# Editing a nanobody against aminopeptidase N

The target is aminopeptidase N from Gammaproteobacteria: MLVSKQFHEANNMTDALAALSAAVAAQLPCRDALMQEYDDKWHQDGLVMDKWFILQATSPAANVLETVRGLLQHRSFTMSNPNRIRSLIGAFAAATRQRSMPKMAAVISSWWKCLPTSTAVTRRWLHA

The starting nanobody, numbered sequentially along its chain: QVQLVESGGGLVQAGGSLRLSCAASGATISDLNITWFRQAPGKEREFVAAVRGIDGMTTYLPSVKGRFTISRDNAKNTVYLQMSSLKPEDTAVYYCGGISTSRYYYGYNADYWGQGTQVTVSS

The two are predicted to dock like this:
Amino acid sequence: MLVSKQFHEANNMTDALAALSAAVAAQLPCRDALMQEYDDKWHQDGLVMDKWFILQATSPAANVLETVRGLLQHRSFTMSNPNRIRSLIGAFAAATRQRSMPKMAAVISSWWKCLPTSTAVTRRWLHA
Amino acid sequence: QVQLVESGGGLVQAGGSLRLSCAASGATISDLNITWFRQAPGKEREFVAAVRGIDGMTTYLPSVKGRFTISRDNAKNTVYLQMSSLKPEDTAVYYCGGISTSRYYYGYNADYWGQGTQVTVSS
């Protein structure tokens, strides 16, 4: 509730992201609605959405792997943009390493092997 | 209103093949992200494969990658799941799920669901 008011009163993306980050960290009931509102407003701006992807990928929620897999389908996600890859896949891999989760190798392997040849350059960015 | 109808399920011997179809009406298939799920008795629904509406990008469950292929035919407004090298553990009800490309995802989920088609793989 307080976080929702903070989000809606924000005059800029940074303040809106701060409110959204709090909702994610606390796993508040309003989180998904605010995620959708941010997406509706900003989905055409890839740099703005990179921050949104990071919040999703680093979520403490138990279902974060399913969330990241689903976000491969998101309209703002592209394997041809290294920053977009880092914001979703890279951020998830880094967070997963902190938690010593062996599922990271399976997730990365699934995504890399399914991708068009043009994403080979993008894959090098992920390994760097 | 959007409707999804699955077909193509059946009984097949291990090593065999089936092609499932997901025919959409009420929306153009390219405006939807389409996901195949499966559910065996007593188990949770499991993601199998997905195709993204805006560009046709595909993703697969690792255990089916190389054996299953998801594709779409925009002229027929239909998504297919070609299943090859079937194993008894692939036995399940297969569901086609769809969601608008404008919708925020929370995991692999869907707003529109078919009624499912049974796939049974005997050894």

All structures and changes in binding described here are computed predictions, not measurements.

## Step 1: T59P + Y104W + Y106D

In CDR3, the binder's Tyr104 lies against the target's Asp32, Met35, Gln36, Trp52 and Gln56, hydrogen bonding to Asp32, Gln56 and, through its backbone, Gln36. Tyr106 rests on target Arg31 and Asp32, while CDR2's Thr59 grazes Gln73 and Cys114.

The model says these edits greatly weaken the interface, and the starting design remains the template. No reliable pose emerges. Tryptophan may fit Tyr104's site poorly, and aspartate could repel target Asp32, but the effects cannot be separated.

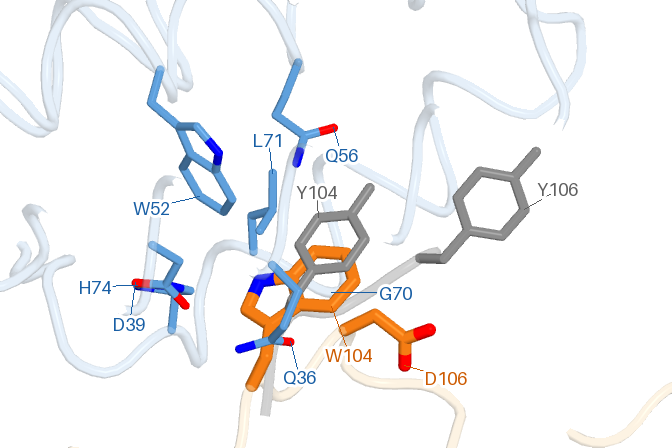
Y104W and Y106D near target Gln36, Trp52 and Gln56, with old side chains gray, new ones orange and target residues blue. Only one of the repeated predictions is pictured each time, with dashes for its possible hydrogen bonds; the discussion ignores those that don't recur across predictions.

## Step 2: N33H

The binder's Asn33, in CDR1, only brushes target Gln73.

Think of N33H as a large predicted downgrade to binding; it is dropped. The model cannot place this variant confidently. So slight a contact does not explain that, though asparagine may help shape the binding loops.

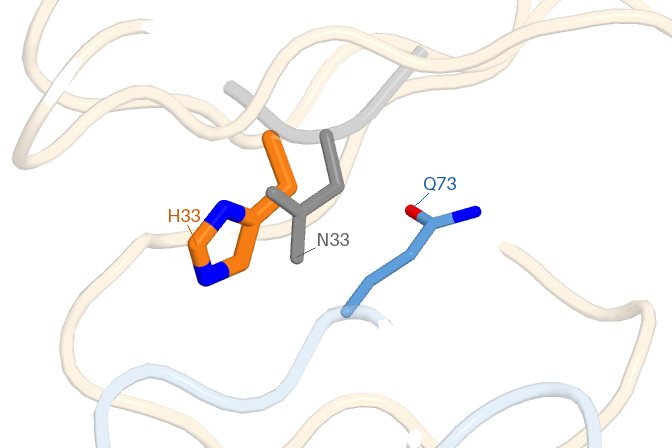
N33H beside target Gln73.

## Step 3: I54Y + M57I + Y104Q

In the binder's CDR2, Ile54 leans on target Arg75, and Met57 skims Leu72 and Gln73. Tyr104 sits against the target helices bearing Gln36 and Trp52.

The takeaway is that predicted binding deteriorates sharply, so the template stands. There is no trustworthy pose. Glutamine can hydrogen bond but lacks tyrosine's broad ring, a plausible cost, although the CDR2 edits may contribute.

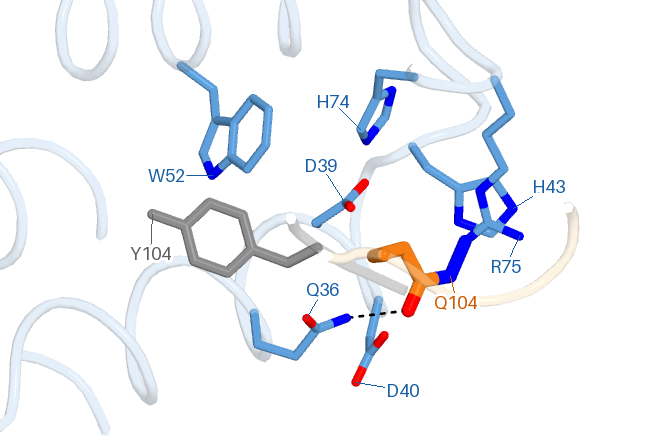
Y104Q with target Gln36, Asp39 and Trp52.

## Step 4: V51K

The binder's Val51, in CDR2, makes glancing contact with target Gln73.

The V51K variant shows essentially unchanged predicted binding and is not adopted. Lysine is just as peripheral, while binder Asn33 now presses against Gln73 and Thr35 hydrogen bonds to it. The side chain at 51 probably contributes little directly.

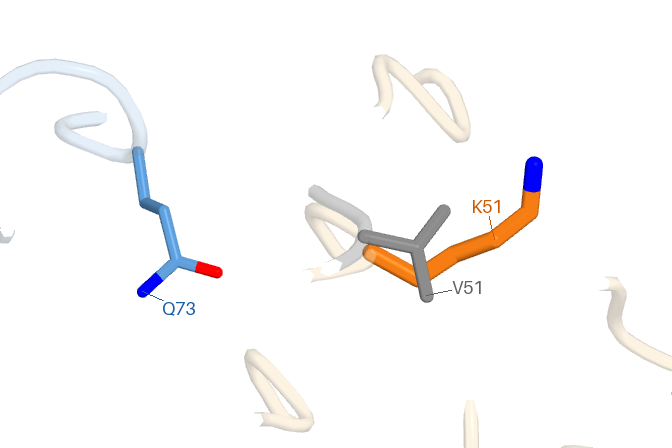
V51K near target Gln73.

## Step 5: S102R + Y105A + Y106R

In the binder's CDR3, Ser102 hydrogen bonds through its backbone to target Gln36, Tyr105 covers Gly70, and Tyr106 rests on Arg31 and Asp32.

The model says this combination strengthens the interface, and it becomes the template. Arg102 keeps the backbone bond and reaches target Arg75, while Ala105 makes no lasting contact. Arg106 forms a salt bridge with target Asp32, despite lying near the like-charged Arg31. That pairing and the longer reach at 102 are likely contributors, but no edit is isolated.

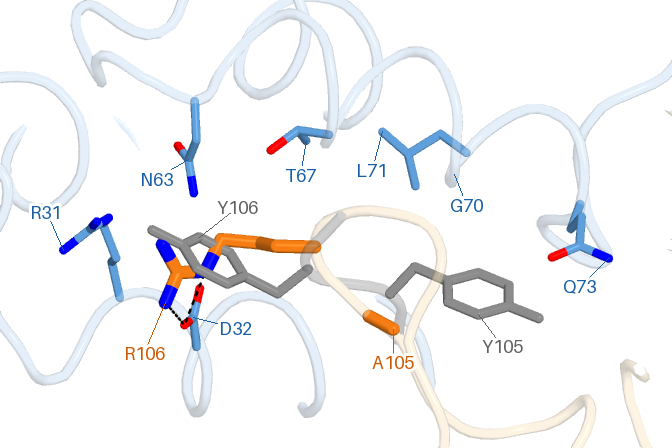
Y106R and Y105A with target Arg31, Asp32 and Gly70.

## Step 6: A110F

The binder's Ala110, in CDR3, has no persistent contact with the target.

Think of A110F as a predicted upgrade to binding, carried forward into the template. Phe110 has no persistent contact either, but other contacts shift. Framework Phe47 meets target Arg69, binder Arg103 hydrogen bonds to Gln36, and Arg106 settles against Arg31. Binder Tyr108 gives up its packing with target Arg69 and Gly70 and its bond to the Arg69 backbone. The ring probably acts indirectly, by bracing or repositioning CDR3.

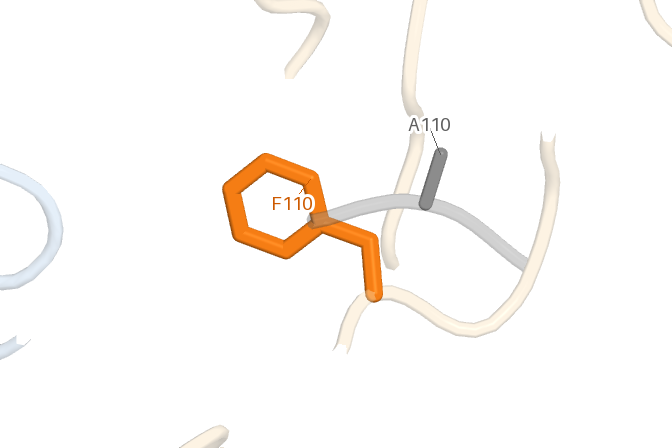
A110F, with no target residue close enough to draw.

## Step 7: N33Q + T101D + R106Q

The binder's Asn33 and CDR3 Thr101 lightly touch target Gln73 and Arg75, respectively. Arg106 holds the salt bridge to Asp32.

Here the takeaway is a steep fall in predicted binding, and the edits are discarded. No dependable pose is found. Neutral glutamine cannot form the salt bridge, but position 33 has already proved sensitive on its own, so the cause is ambiguous.

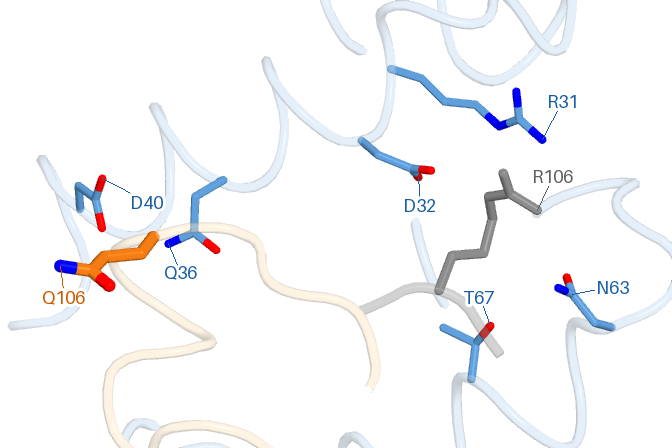
R106Q, laid onto the template's pose, near target Arg31 and Asp32.

## Step 8: R52N + I54T + R106L

The binder's Arg52, in CDR2, lies along target Gln73 and hydrogen bonds to the loop backbone at His74 and Phe77. Ile54 contacts Arg75, and Arg106 pairs with Asp32.

This variant shows greatly reduced predicted binding, leaving the template unchanged. Asn52 touches target Gln73 and bonds to its backbone but no longer bonds to the loop. Thr54 loses Arg75, and Leu106 meets Asp32 without a charge to pair with it. Binder Arg103 and Tyr104 also lose hydrogen bonds to Gln36 and Gln56, respectively. New contacts elsewhere, including binder Met57 against target Met79, apparently cannot compensate.

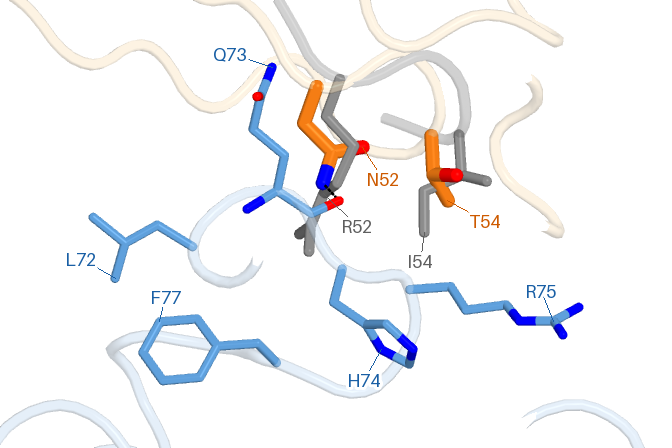
R52N and I54T beside target Gln73, His74, Arg75 and Phe77.

## Step 9: N33G + R52L + R103K

The binder's Asn33 borders target Gln73, Arg52 grips the backbone of His74 and Phe77, and Arg103 hydrogen bonds to Gln36.

The model says these edits severely weaken the interface, and none is kept. The pose is uncertain. Leucine's side chain cannot donate arginine's hydrogen bonds, and glycine may loosen CDR1, so the result says little about lysine at 103.

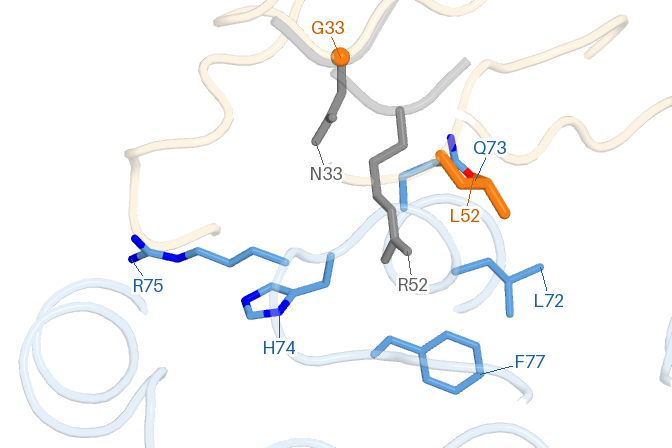
R52L and N33G, laid onto the template's pose, near target Gln73, His74 and Phe77.

## Step 10: M57V + Y104E + G107S

The binder's Met57 skims target Leu72 and Gln73, and Tyr104 lies against Asp32, Met35, Gln36, Trp52 and Gln56. In CDR3, Gly107 bonds through its backbone to target Thr67.

Think of this set as a major predicted downgrade; the template stays. No convincing pose results. Glutamate would replace a ring with negative charge near target Asp32, and serine may restrict a turn that glycine permits.

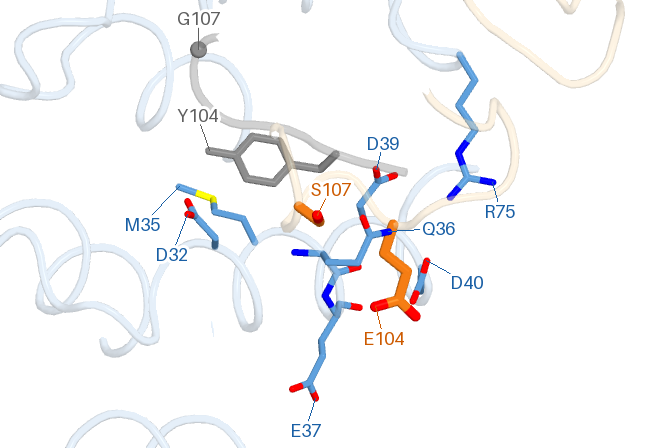
Y104E and G107S, laid onto the template's pose, with target Asp32, Gln36 and Asp39.

## Step 11: T101P

The binder's Thr101 has only marginal contact with target Arg75.

The takeaway for T101P is that predicted binding deteriorates badly, and it is set aside. Proline keeps that marginal contact, but binder Arg103 loses its bond to target Gln36, Arg106 its packing with Arg31, and Tyr108 its bond to Arg69. Proline's constrained backbone probably distorts the loop downstream.

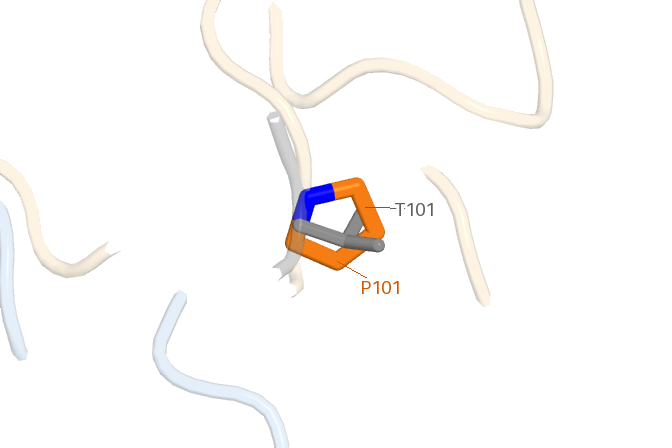
T101P, with no target residue near enough to show.

## Step 12: R102Y + R103T + Y104R

The binder's Arg102 lies against target Arg75 and makes backbone bonds to it and Gln36. Arg103 also bonds to Gln36, and Tyr104 fills the site by Met35 and Trp52.

The variant shows far poorer predicted binding and is not retained. The model finds no settled pose. Changing consecutive contact residues probably dismantles CDR3's hold around target Gln36, though no single edit can be blamed.

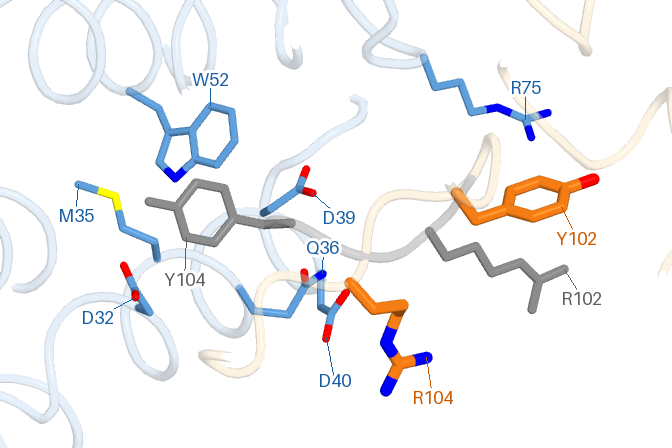
Y104R and R102Y with target Met35, Gln36, Trp52 and Arg75.

## Step 13: A50H

The binder's Ala50, in CDR2, sits against target Gln73.

The model says A50H leaves the interface about as strong, so the template keeps alanine. Histidine maintains the contact, and binder Thr35 and the Val51 backbone gain hydrogen bonds to Gln73. There seems to be room for a larger side chain, but the extra bonds bring no clear benefit.

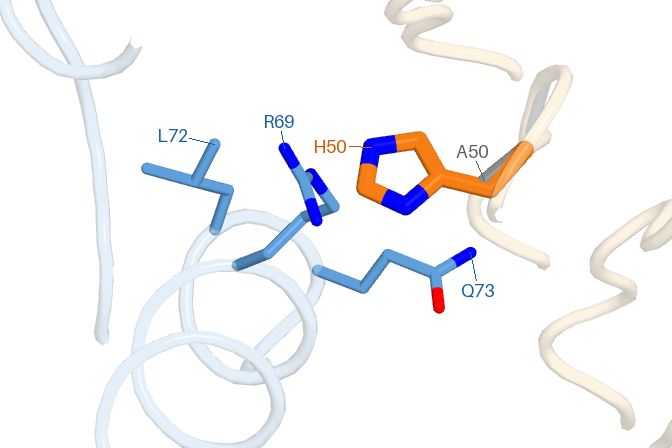
A50H with target Arg69, Leu72 and Gln73.

## Step 14: I54L

The binder's Ile54 leans on target Arg75.

Think of I54L as neutral for predicted binding; it is not taken up. Leucine only grazes Arg75, suggesting that close packing here is not critical, at least when size and hydrophobicity are preserved.

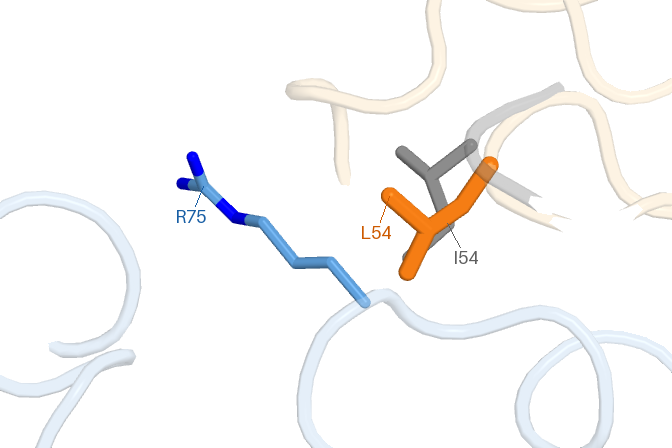
I54L beside target Arg75.

## Step 15: R103Y

The binder's Arg103 hydrogen bonds to target Gln36.

The takeaway for R103Y is a large drop in predicted binding, so arginine stays. Tyrosine rests against Gln36 without that bond. Binder Arg102 also loses its backbone bond to Gln36, Tyr104 its packing with Asp32, and Ala50 its contact with Gln73. Framework Lys65 gains contacts with target Ser110 and Lys113, and Tyr104 with Leu71. The ring probably shifts the binder away from its polar hold on Gln36.

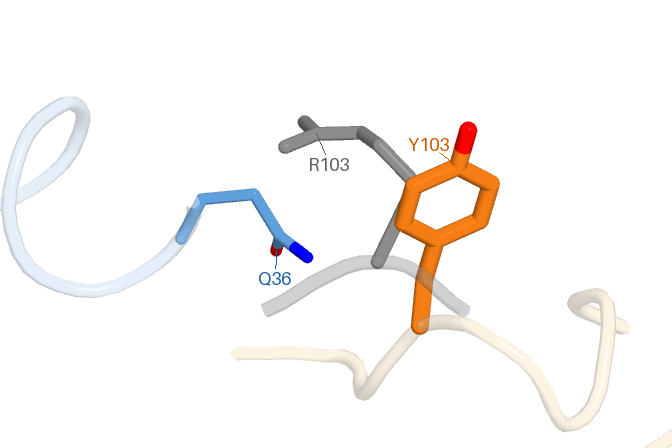
R103Y beside target Gln36.

## Step 16: R102K

The binder's Arg102 lies against target Arg75, with backbone bonds to Gln36 and Arg75.

The R102K variant shows about the same predicted binding, and the template keeps arginine. Lysine preserves all these contacts, suggesting that the backbone and a long side chain matter more than arginine's particular tip.

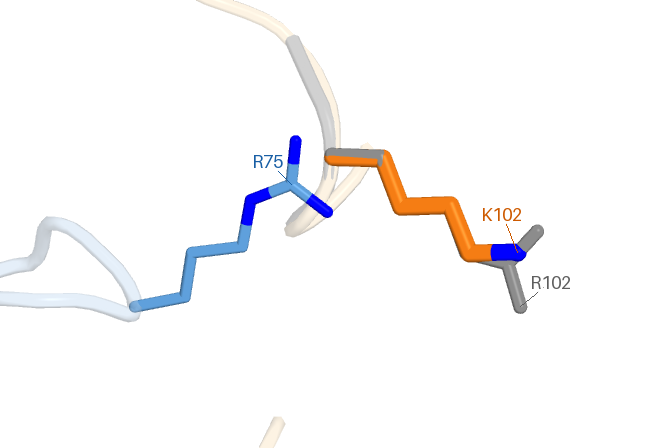
R102K beside target Arg75.

## What this target wants

The best design carries S102R + Y105A + Y106R + A110F. It has a confidently modelled interface and is predicted to bind far better than the start.

Its sequence: QVQLVESGGGLVQAGGSLRLSCAASGATISDLNITWFRQAPGKEREFVAAVRGIDGMTTYLPSVKGRFTISRDNAKNTVYLQMSSLKPEDTAVYYCGGISTRRYARGYNFDYWGQGTQVTVSS

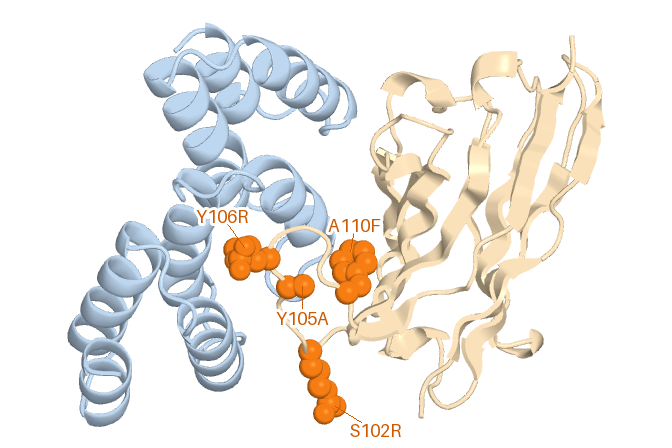
The final complex, with the target pale blue, the binder pale orange and side chains that differ from the start as orange spheres.

The predictions favor a CDR3 anchored around target Gln36. Binder Tyr104 supplies a ring against Met35 and Trp52 and a hydrogen bond to Gln56. Every variant replacing it fares much worse, though it is never changed alone. Position 103 favors arginine's bond to Gln36 over tyrosine's packing, 102 accepts arginine or lysine, and 106 appears to want a positive charge for target Asp32. Binder Gly107 and Tyr108 add bonds to target Thr67 and Arg69, while phenylalanine at 110 seems to help indirectly.

In CDR2, the predictions favor keeping Arg52 to reach the target backbone at His74 and Phe77, although it too is only changed alongside other edits. Positions 50, 51 and 54 tolerate histidine, lysine and leucine, respectively, without clear gain. The changes to avoid are proline at 101, histidine at 33, tyrosine at 103 and, more tentatively, acidic side chains facing target Asp32. Even binder residues that hardly meet the target can matter greatly to predicted binding, probably by setting the shape of the loops that do.